Reading the interface of a minibinder for Listeria CheY

The target is CheY, a chemotaxis protein from Listeria monocytogenes serovar 1/2a.

Target sequence: MLKLLIVDDAMFMRTMIKNIVKDSDFEVVAEAENGLEAVKKYDEVKPDIVTLDITMPEMDGLEALAQIMAKDPSAKVIMCSAMGQQGMVVDAIKKGAKDFIVKPFQADRVLEALEKAAK

Starting design, a helical minibinder of 92 residues: MSKKKLRRQAKLFLRFALTTMLEMLPPEKKEKIRKMARKAKDKEYRKKFVKALEEFMKKMYGVEDEPFKKMLKELIEMPAEEVKEVVKEVLQ

Predicted complex (target, then binder):
Amino acid sequence: MLKLLIVDDAMFMRTMIKNIVKDSDFEVVAEAENGLEAVKKYDEVKPDIVTLDITMPEMDGLEALAQIMAKDPSAKVIMCSAMGQQGMVVDAIKKGAKDFIVKPFQADRVLEALEKAAK
Amino acid sequence: MSKKKLRRQAKLFLRFALTTMLEMLPPEKKEKIRKMARKAKDKEYRKKFVKALEEFMKKMYGVEDEPFKKMLKELIEMPAEEVKEVVKEVLQ
Repeated sequence: MLKLLIVDDAMFMRTMIKNIVKDSDFEVVAEAENGLEAVKKYDEVKPDIVTLDITMPEMDGLEALAQIMAKDPSAKVIMCSAMGQQGMVVDAIKKGAKDFIVKPFQADRVLEALEKAAK
Repeated sequence: MSKKKLRRQAKLFLRFALTTMLEMLPPEKKEKIRKMARKAKDKEYRKKFVKALEEFMKKMYGVEDEPFKKMLKELIEMPAEEVKEVVKEVLQ
């Protein structure tokens, strides 16, 4: 089982991702609802992969990505974006994100991105 | 979860679910959901509207847990103006 950290400030979004990965090779080991919590949880659980929403209160996803990558350059982070956030997605890839997923999520696309990034 | 945090979750959900339905539904069903959304400031119409959102989320994503249901109750009970503002934002 590969360890997944889900980061999104919307609880129903985290539930959607948990449902998508339920019968996969990924186990959700932690959840975070903002960037500060994401950075802390990353250190605590040392996940194999992270799904990280871009727009969050407190610390946004781009800043959380930067902090995670600074501590662990091998971190595998997939950004989650809404439509129309393409400039922020490009910025995330430059900062070391492995890939991105656009909302609304389709289960096969989410699983494909996770499997690709985990290799 | 605090009442303020629960209301924030309800607004995030309304924005997401309505946007998603408008992206994914065939044109005739899009217009039906738009009409329901415009009436959702009225609590009786809002109950029907929230039921449609709930059924969509359950069908598409399997979301039906107790925290989600609690959030839906807040969406039904919160002030009409807050519902109206989110709907206006999404439909504009």

The site on CheY includes the helical residues Met11, Phe12, Met13, Thr15, Met16 and Asn19, and the loop residues Asp9, Ala10, Glu33, Pro57, Met83, Lys103, Pro104 and Phe105. All structures and binding outcomes here come from computation, not measurement. Each step makes substitutions in the current lead, the best binder so far, which is initially the starting design.

Problem. What does Leu12→Val + Pro67→Ile, in binder helices 1 and 4, do?

Solution. The pair is predicted to weaken binding greatly and is dropped. In the lead, Leu12 rests on target Ala10 and Pro67 on target Met11, whereas the variant cannot be placed reliably. Both new side chains are nonpolar but branch close to the backbone, so their shape may be the difficulty.

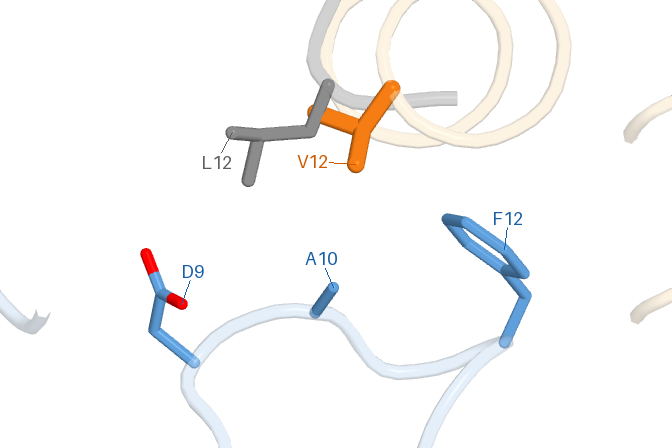
Leu12→Val near target Asp9, Ala10 and Phe12, with the old side chain gray, the new one orange and target residues blue. Dashes in these pictures mark polar contacts in a single prediction; the text follows the consensus of the predictions, so the two can differ.

Problem. What happens with Leu12→Val + Tyr61→Met, the latter in binder helix 3?

Solution. Predicted affinity decreases sharply, and the lead stays. Binder Tyr61 lies against target Met16 and hydrogen-bonds to the backbone of target Phe105, while its own backbone bonds to target Asn19. Methionine lacks the ring and hydroxyl, and no dependable pose emerges, though the valine may share responsibility.

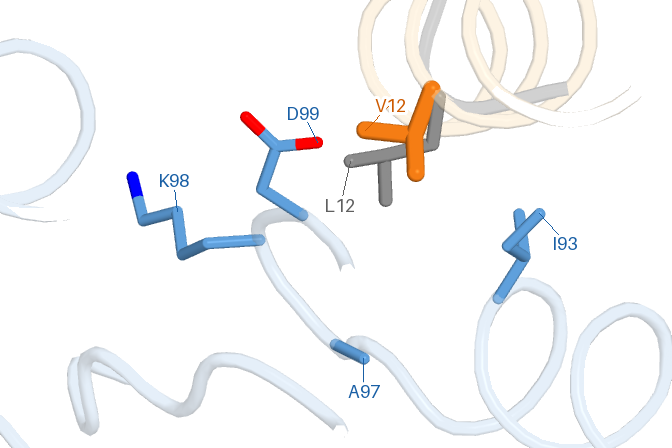
Leu12→Val near target Ile93, Ala97, Lys98 and Asp99, with the earlier binder overlaid on the variant's pose.

Problem. How does Lys5→His + Gln9→Tyr + Met24→Leu, all in binder helix 1, fare?

Solution. It is predicted to destabilize the complex severely and is set aside. In the lead, Lys5 forms a salt bridge with target Glu33, and Met24 touches target Pro104. Binder Gln9 nestles against target Ala10 and Met11, hydrogen-bonding to the target backbone at Asp9 and Met11. Tyrosine probably cannot copy that geometry, but the variant's uncertain placement leaves the cause open.

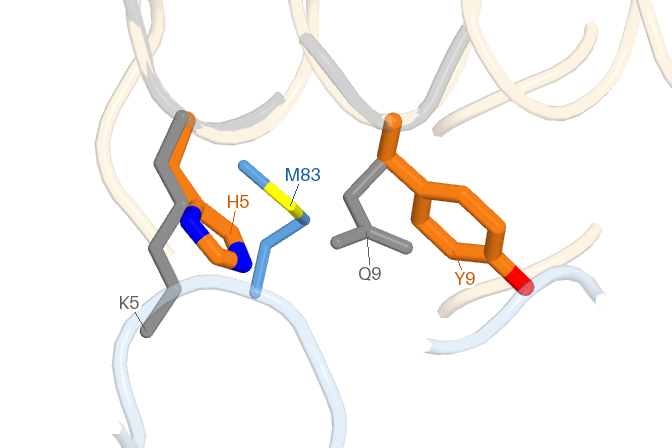
Gln9→Tyr + Lys5→His with target Met83, the earlier binder overlaid on the variant's pose.

Problem. What follows from the larger side chains of Leu12→Tyr + Phe16→Trp in binder helix 1?

Solution. Predicted affinity is essentially unchanged, so the lead stands. Tyrosine keeps leucine's contact with target Ala10, and tryptophan covers target Phe12, Met13 and Met16 as phenylalanine does. Binder Arg8 loses touch with target Pro57. The extra bulk appears to fit without finding new partners.

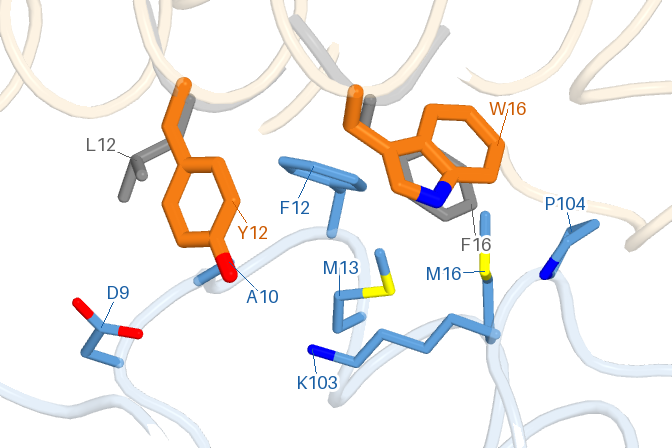
Leu12→Tyr + Phe16→Trp among target residues including Ala10, Phe12, Met13 and Met16.

Problem. What is the effect of Arg8→Phe + Tyr61→Asn, in binder helices 1 and 3?

Solution. It is expected to reduce affinity greatly and is rejected. The lead's Arg8 pairs with negatively charged target Asp9 and leans on target Pro57. The variant sits differently, with its Phe8 at target Lys98 and its Asn61 hydrogen-bonded to the backbone of target Gly87. Removing both a salt bridge and the tyrosine ring plausibly undoes the original arrangement.

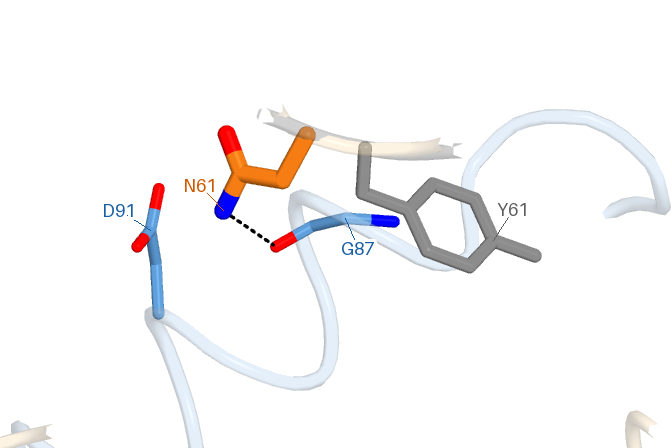
Tyr61→Asn near target Gly87 and Asp91, with the earlier binder overlaid on the variant's pose.

Problem. How does Phe16→Met + Glu23→Trp, in binder helix 1, compare with the lead?

Solution. It is predicted to strengthen binding and becomes the current lead. Binder Met16 retains only target Phe12 as a partner, but binder Trp23 extends from target Met83 to Gly84. A large ring may suit that methionine better than a charged glutamate does, although neither substitution is tested alone. Binder Met1 also gains contact with target Met11.

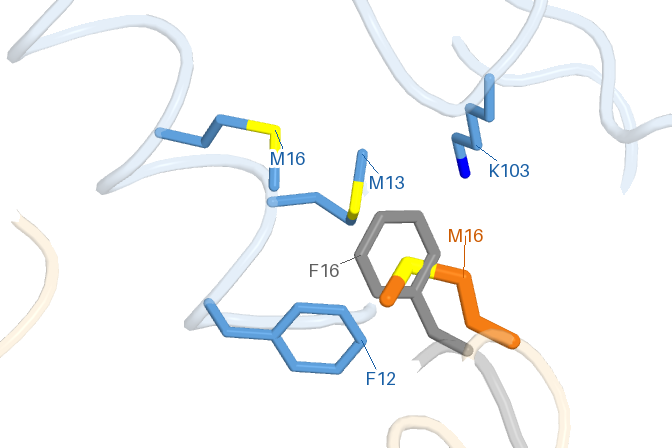
Binder Phe16→Met beside target Phe12, Met13, Met16 and Lys103.

Problem. What comes of Gln9→Asn + Tyr61→Ile + Asp65→His, the last in a binder loop?

Solution. The combination is predicted to impair binding severely, leaving the lead in place. No trustworthy pose results. Binder Asp65 only grazes target Thr15, so the likelier causes are the shorter amide at position 9 and the missing ring and hydroxyl at 61, both positions that bond to the target's backbone.

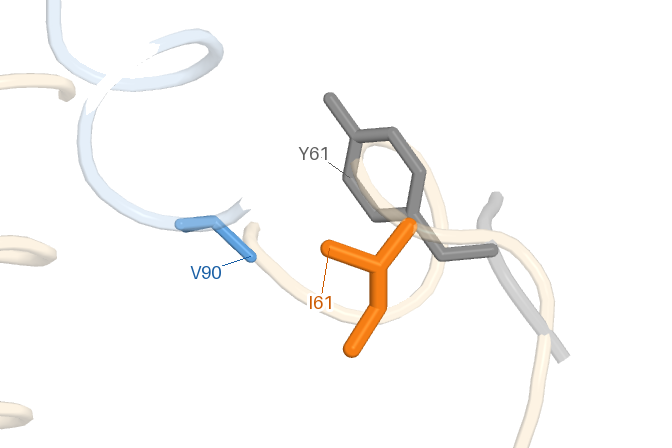
Tyr61→Ile near target Val90, with the earlier binder overlaid on the variant's pose.

Problem. What does Met16→Tyr + Trp23→Ile + Leu53→Gln, in binder helices 1 and 3, do?

Solution. Predicted affinity increases, and all three substitutions enter the current lead. Binder Tyr16 spreads across target Phe12, Met13 and Met16, a nonpolar patch well suited to a ring. Binder Ile23 keeps target Met83 but gives up Gly84, and position 53 has no lasting target contact before or after. Restoring the ring while keeping position 23 nonpolar may explain the gain.

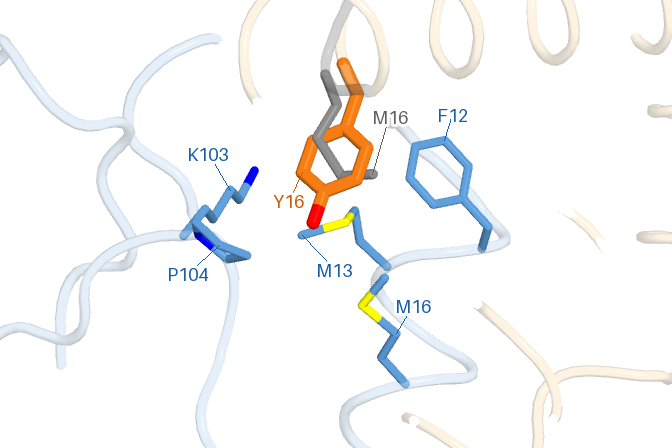
Binder Met16→Tyr beside target Phe12, Met13, Met16, Lys103 and Pro104.

Problem. How does Leu12→Tyr + Phe68→Ile, in binder helices 1 and 4, fare?

Solution. It is predicted to weaken binding and is not kept. Binder Tyr12 adds a hydrogen bond to target Asp9 and contact with target Phe12, while binder Ile68 reaches target Met11 and Thr15 as well as Phe12. However, binder Arg8 loses its salt bridge with target Asp9, and binder Tyr16 leaves target Met16. The new contacts may be worth less than those displaced.

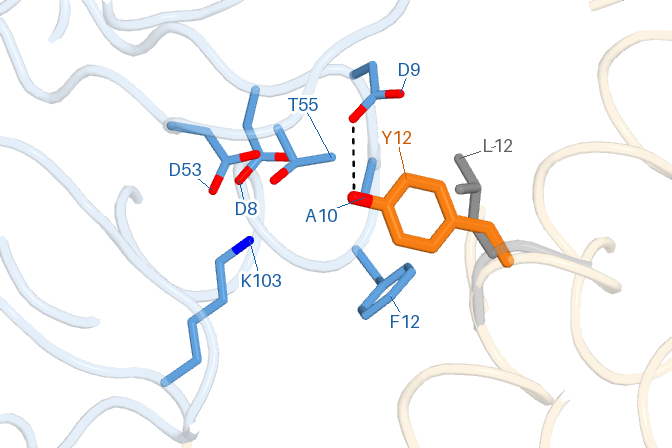
Leu12→Tyr among target residues including Asp9, Ala10, Phe12 and Lys103.

Problem. What happens when binder helix 1 receives Gln9→Ile + Met24→Val?

Solution. Predicted affinity decreases steeply, so the lead is retained. The variant has no well-defined pose. Isoleucine cannot make glutamine's side-chain hydrogen bonds, and valine may be too short to reach target Pro104. Either could contribute.

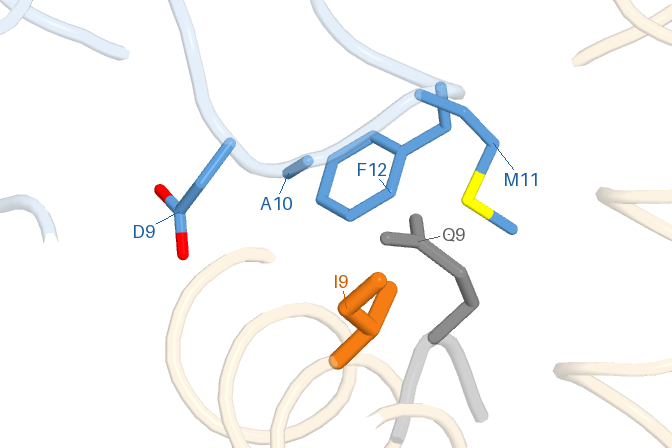
Gln9→Ile beside target Asp9, Ala10, Met11 and Phe12.

Problem. What about Gln9→Val + Tyr16→Glu in the same helix?

Solution. This step is predicted to destabilize the complex greatly and is discarded. Its placement is uncertain, but chemistry suggests two costs. Valine removes the amide that bonds to the target backbone, and glutamate brings a charge to the nonpolar patch around target Phe12.

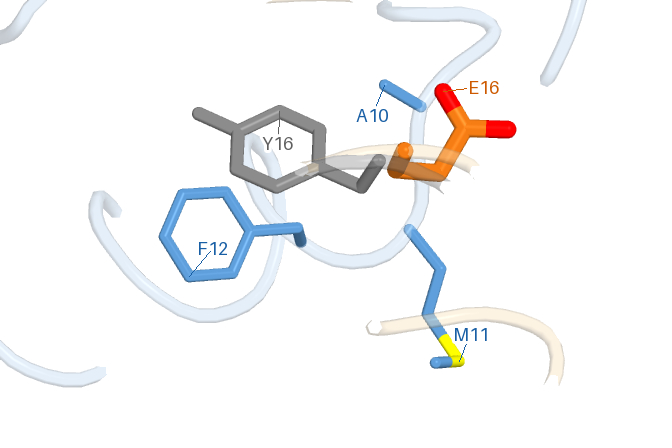
Tyr16→Glu near target Ala10, Met11 and Phe12, with the earlier binder overlaid on the variant's pose.

Problem. What is the effect of Lys32→Glu + Ala40→Val in binder helix 2?

Solution. The pair is expected to enhance affinity slightly and joins the current lead. Neither position touches the target consistently, before or after, so the contacts do not explain this small gain.

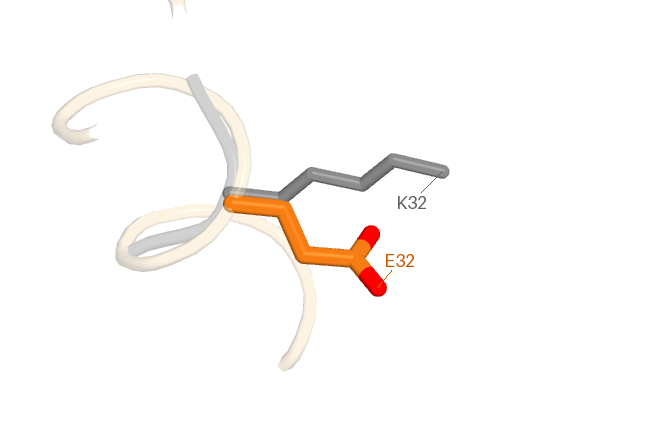
Lys32→Glu, with no target residue near enough to draw.

Problem. What follows from Gln9→Asn + Phe13→Trp + Met71→Tyr, in binder helices 1 and 4?

Solution. The trio is predicted to impair binding greatly and is left behind. In the lead, Phe13 lies against target Phe12 and Met71 against target Met11, but the variant has no reliable placement. Asparagine keeps glutamine's amide on a chain one carbon shorter, perhaps too short to reach the target backbone, and the two bulkier side chains may also crowd the interface.

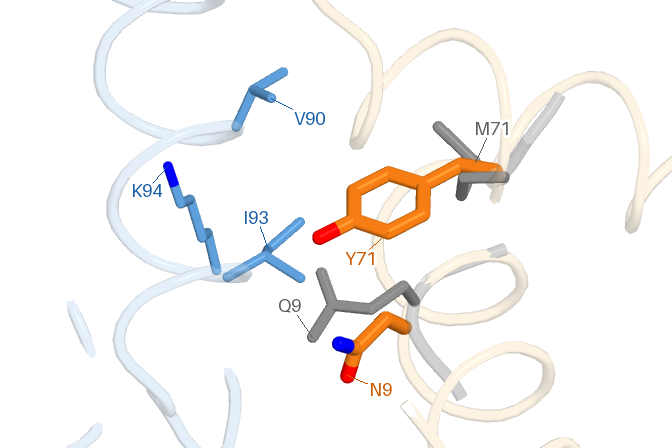
Gln9→Asn + Met71→Tyr with target Val90, Ile93 and Lys94, the earlier binder overlaid on the variant's pose.

Problem. How does Lys5→Glu + Val63→Ile + Asp65→Ser, in binder helix 1 and the loop after helix 3, compare?

Solution. Predicted affinity decreases slightly, and the lead holds. Binder Glu5 puts a negative charge near target Glu33, replacing a salt bridge with probable repulsion. Binder Ile63 keeps valine's contacts with target Thr15 and Met16, binder Ser65 has no regular partner, and binder Met57 slips off target Met16. The small net cost suggests that this salt bridge is secondary, though a new hydrogen bond from binder Arg8 to the backbone of target Asp9 may offset its loss.

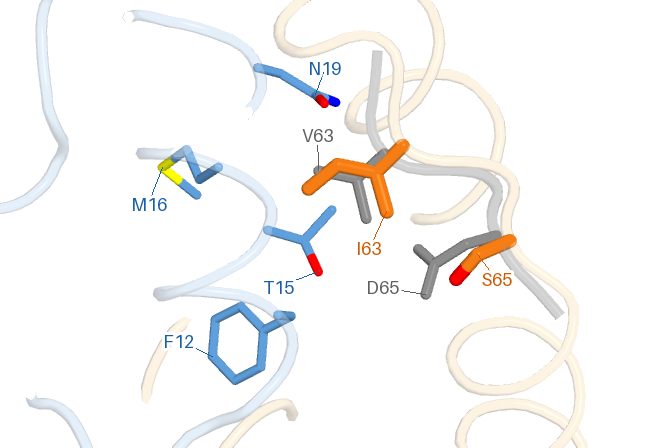
Val63→Ile + Asp65→Ser beside target Phe12, Thr15, Met16 and Asn19.

Problem. What does Leu12→Val + Gly62→Tyr, in binder helix 1 and that same loop, do?

Solution. It is expected to reduce affinity and is dropped. Binder Val12 touches target Phe12 in place of Asp9 and Ala10, while binder Arg8 loses target Pro57 and binder Gln9 loses target Ala10. Binder Tyr62 preserves glycine's backbone hydrogen bond to target Asn19. The losses cluster in helix 1, hinting that valine seats it less well than leucine does.

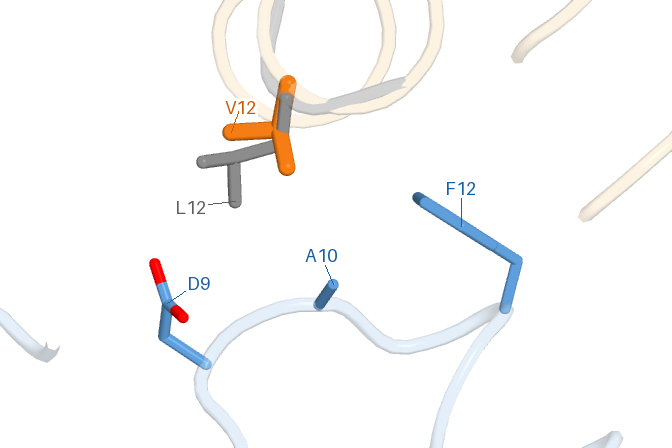
Leu12→Val beside target Asp9, Ala10 and Phe12.

Problem. What comes of Gln9→Leu + Leu12→Gln + Tyr16→Glu, along one face of binder helix 1?

Solution. These substitutions are predicted to destabilize the complex severely, and none is kept. The pose is too uncertain to read, but the chemistry is inverted: a nonpolar side chain replaces the hydrogen-bonding glutamine, and polar or charged ones replace residues that cover nonpolar target surface.

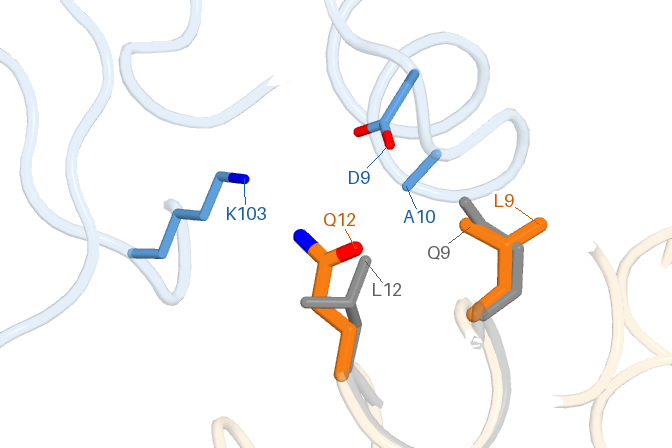
Gln9→Leu + Leu12→Gln near target Asp9, Ala10 and Lys103, with the earlier binder overlaid on the variant's pose.

Problem. How does Arg8→Lys + Tyr16→Phe + Glu55→Lys, in binder helices 1 and 3, fare?

Solution. Predicted affinity stays about level, and the lead remains. Binder Lys8 only brushes target Asp9 and Pro57, without arginine's salt bridge. Binder Phe16 adds target Met16 and Pro104 to the Phe12 and Met13 that tyrosine covers in the current lead, and position 55 has no regular partner either way. A gain at 16 may balance a loss at 8.

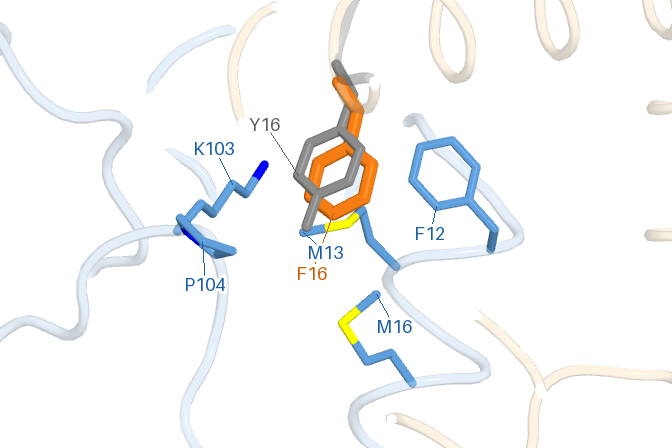
Tyr16→Phe beside target Phe12, Met13, Met16, Lys103 and Pro104.

Problem. What happens with Arg8→Lys + Leu12→Gln in binder helix 1?

Solution. The pair is predicted to weaken binding and is set aside. Here binder Lys8 keeps the salt bridge with target Asp9 but loses target Pro57. Binder Gln12 stays on target Ala10 and hydrogen-bonds to target Asp9. That bond may not repay the lost nonpolar contact and the cost of taking an amide out of water.

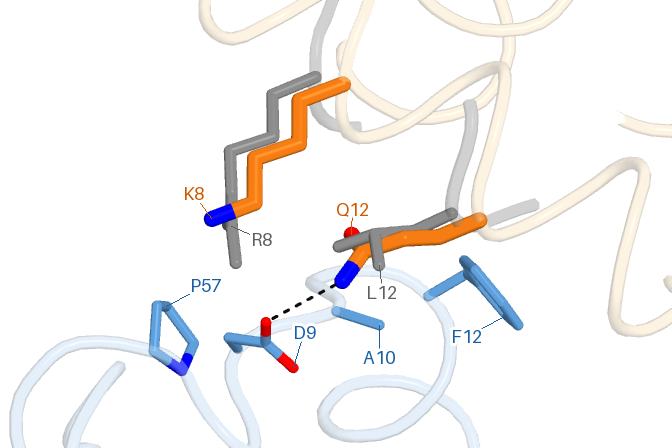
Arg8→Lys + Leu12→Gln beside target Asp9, Ala10, Phe12 and Pro57.

Problem. What is the effect of Leu12→Tyr + Val63→Asn, in binder helix 1 and the loop after helix 3?

Solution. Predicted affinity decreases greatly, so the lead stands. Binder Tyr12 trades target Asp9 for Phe12 and Met13 and hydrogen-bonds to target Lys103, while binder Asn63 keeps target Thr15 but leaves Met16. Despite some new contacts nearby, binder Arg8, Gln9 and Met24 no longer rest on target Pro57, Met11 and Pro104, respectively. Since tyrosine at 12 is tolerated alongside Trp16, the polar residue at 63 may bear much of the cost, though it is not tested alone.

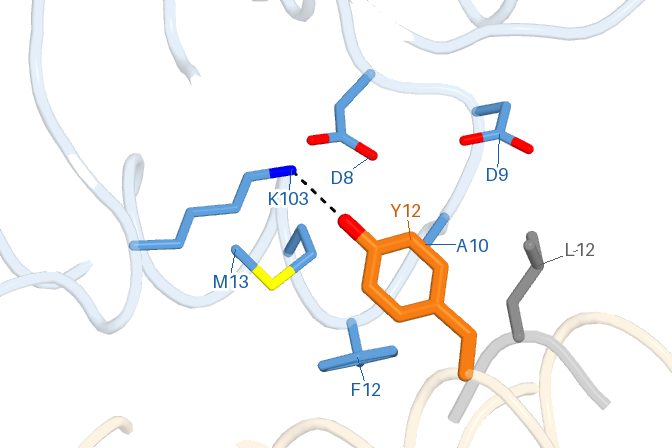
Leu12→Tyr among target Asp8, Asp9, Ala10, Phe12, Met13 and Lys103.

The best design overall differs from the start by Phe16→Tyr + Glu23→Ile + Lys32→Glu + Ala40→Val + Leu53→Gln. Together these are predicted to improve binding greatly, with a confidently modelled interface.

Final design: MSKKKLRRQAKLFLRYALTTMLIMLPPEKKEEIRKMARKVKDKEYRKKFVKAQEEFMKKMYGVEDEPFKKMLKELIEMPAEEVKEVVKEVLQ

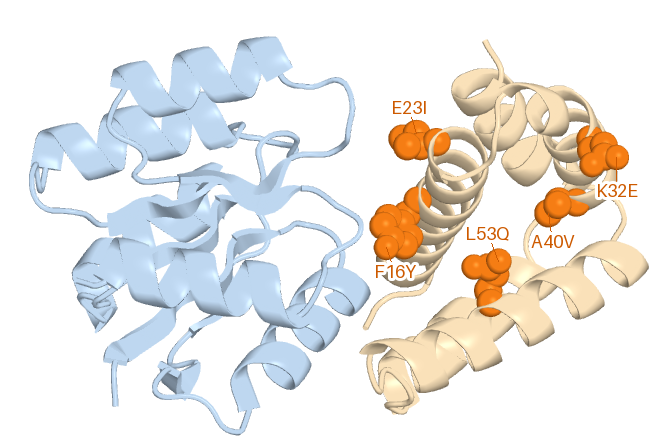
The whole final complex, with the target pale blue, the binder pale orange and the side chains that differ from the start as orange spheres.

The predictions favor a binder that covers target Met11, Phe12, Met13 and Met16 with nonpolar side chains and makes hydrogen bonds around that patch. Binder Gln9 and Tyr61 appear to be the anchors: every variant replacing either has far lower predicted affinity, although each carries other substitutions too. In binder helix 1, the favored set is arginine at 8 for target Asp9 and Pro57, leucine at 12 for target Ala10, an aromatic ring at 16 for target Phe12 and Met13, and a nonpolar residue at 23 for target Met83. Binder Phe13, Met24, Val63, Pro67, Phe68 and Met71 add to the nonpolar cover, while the charge of Lys5 seems to matter less. The predictions argue against shortening or removing the amide at binder position 9, valine or glutamine at 12, a negative charge at 16 and asparagine at 63, and against new hydrogen bonds gained at the expense of existing contacts.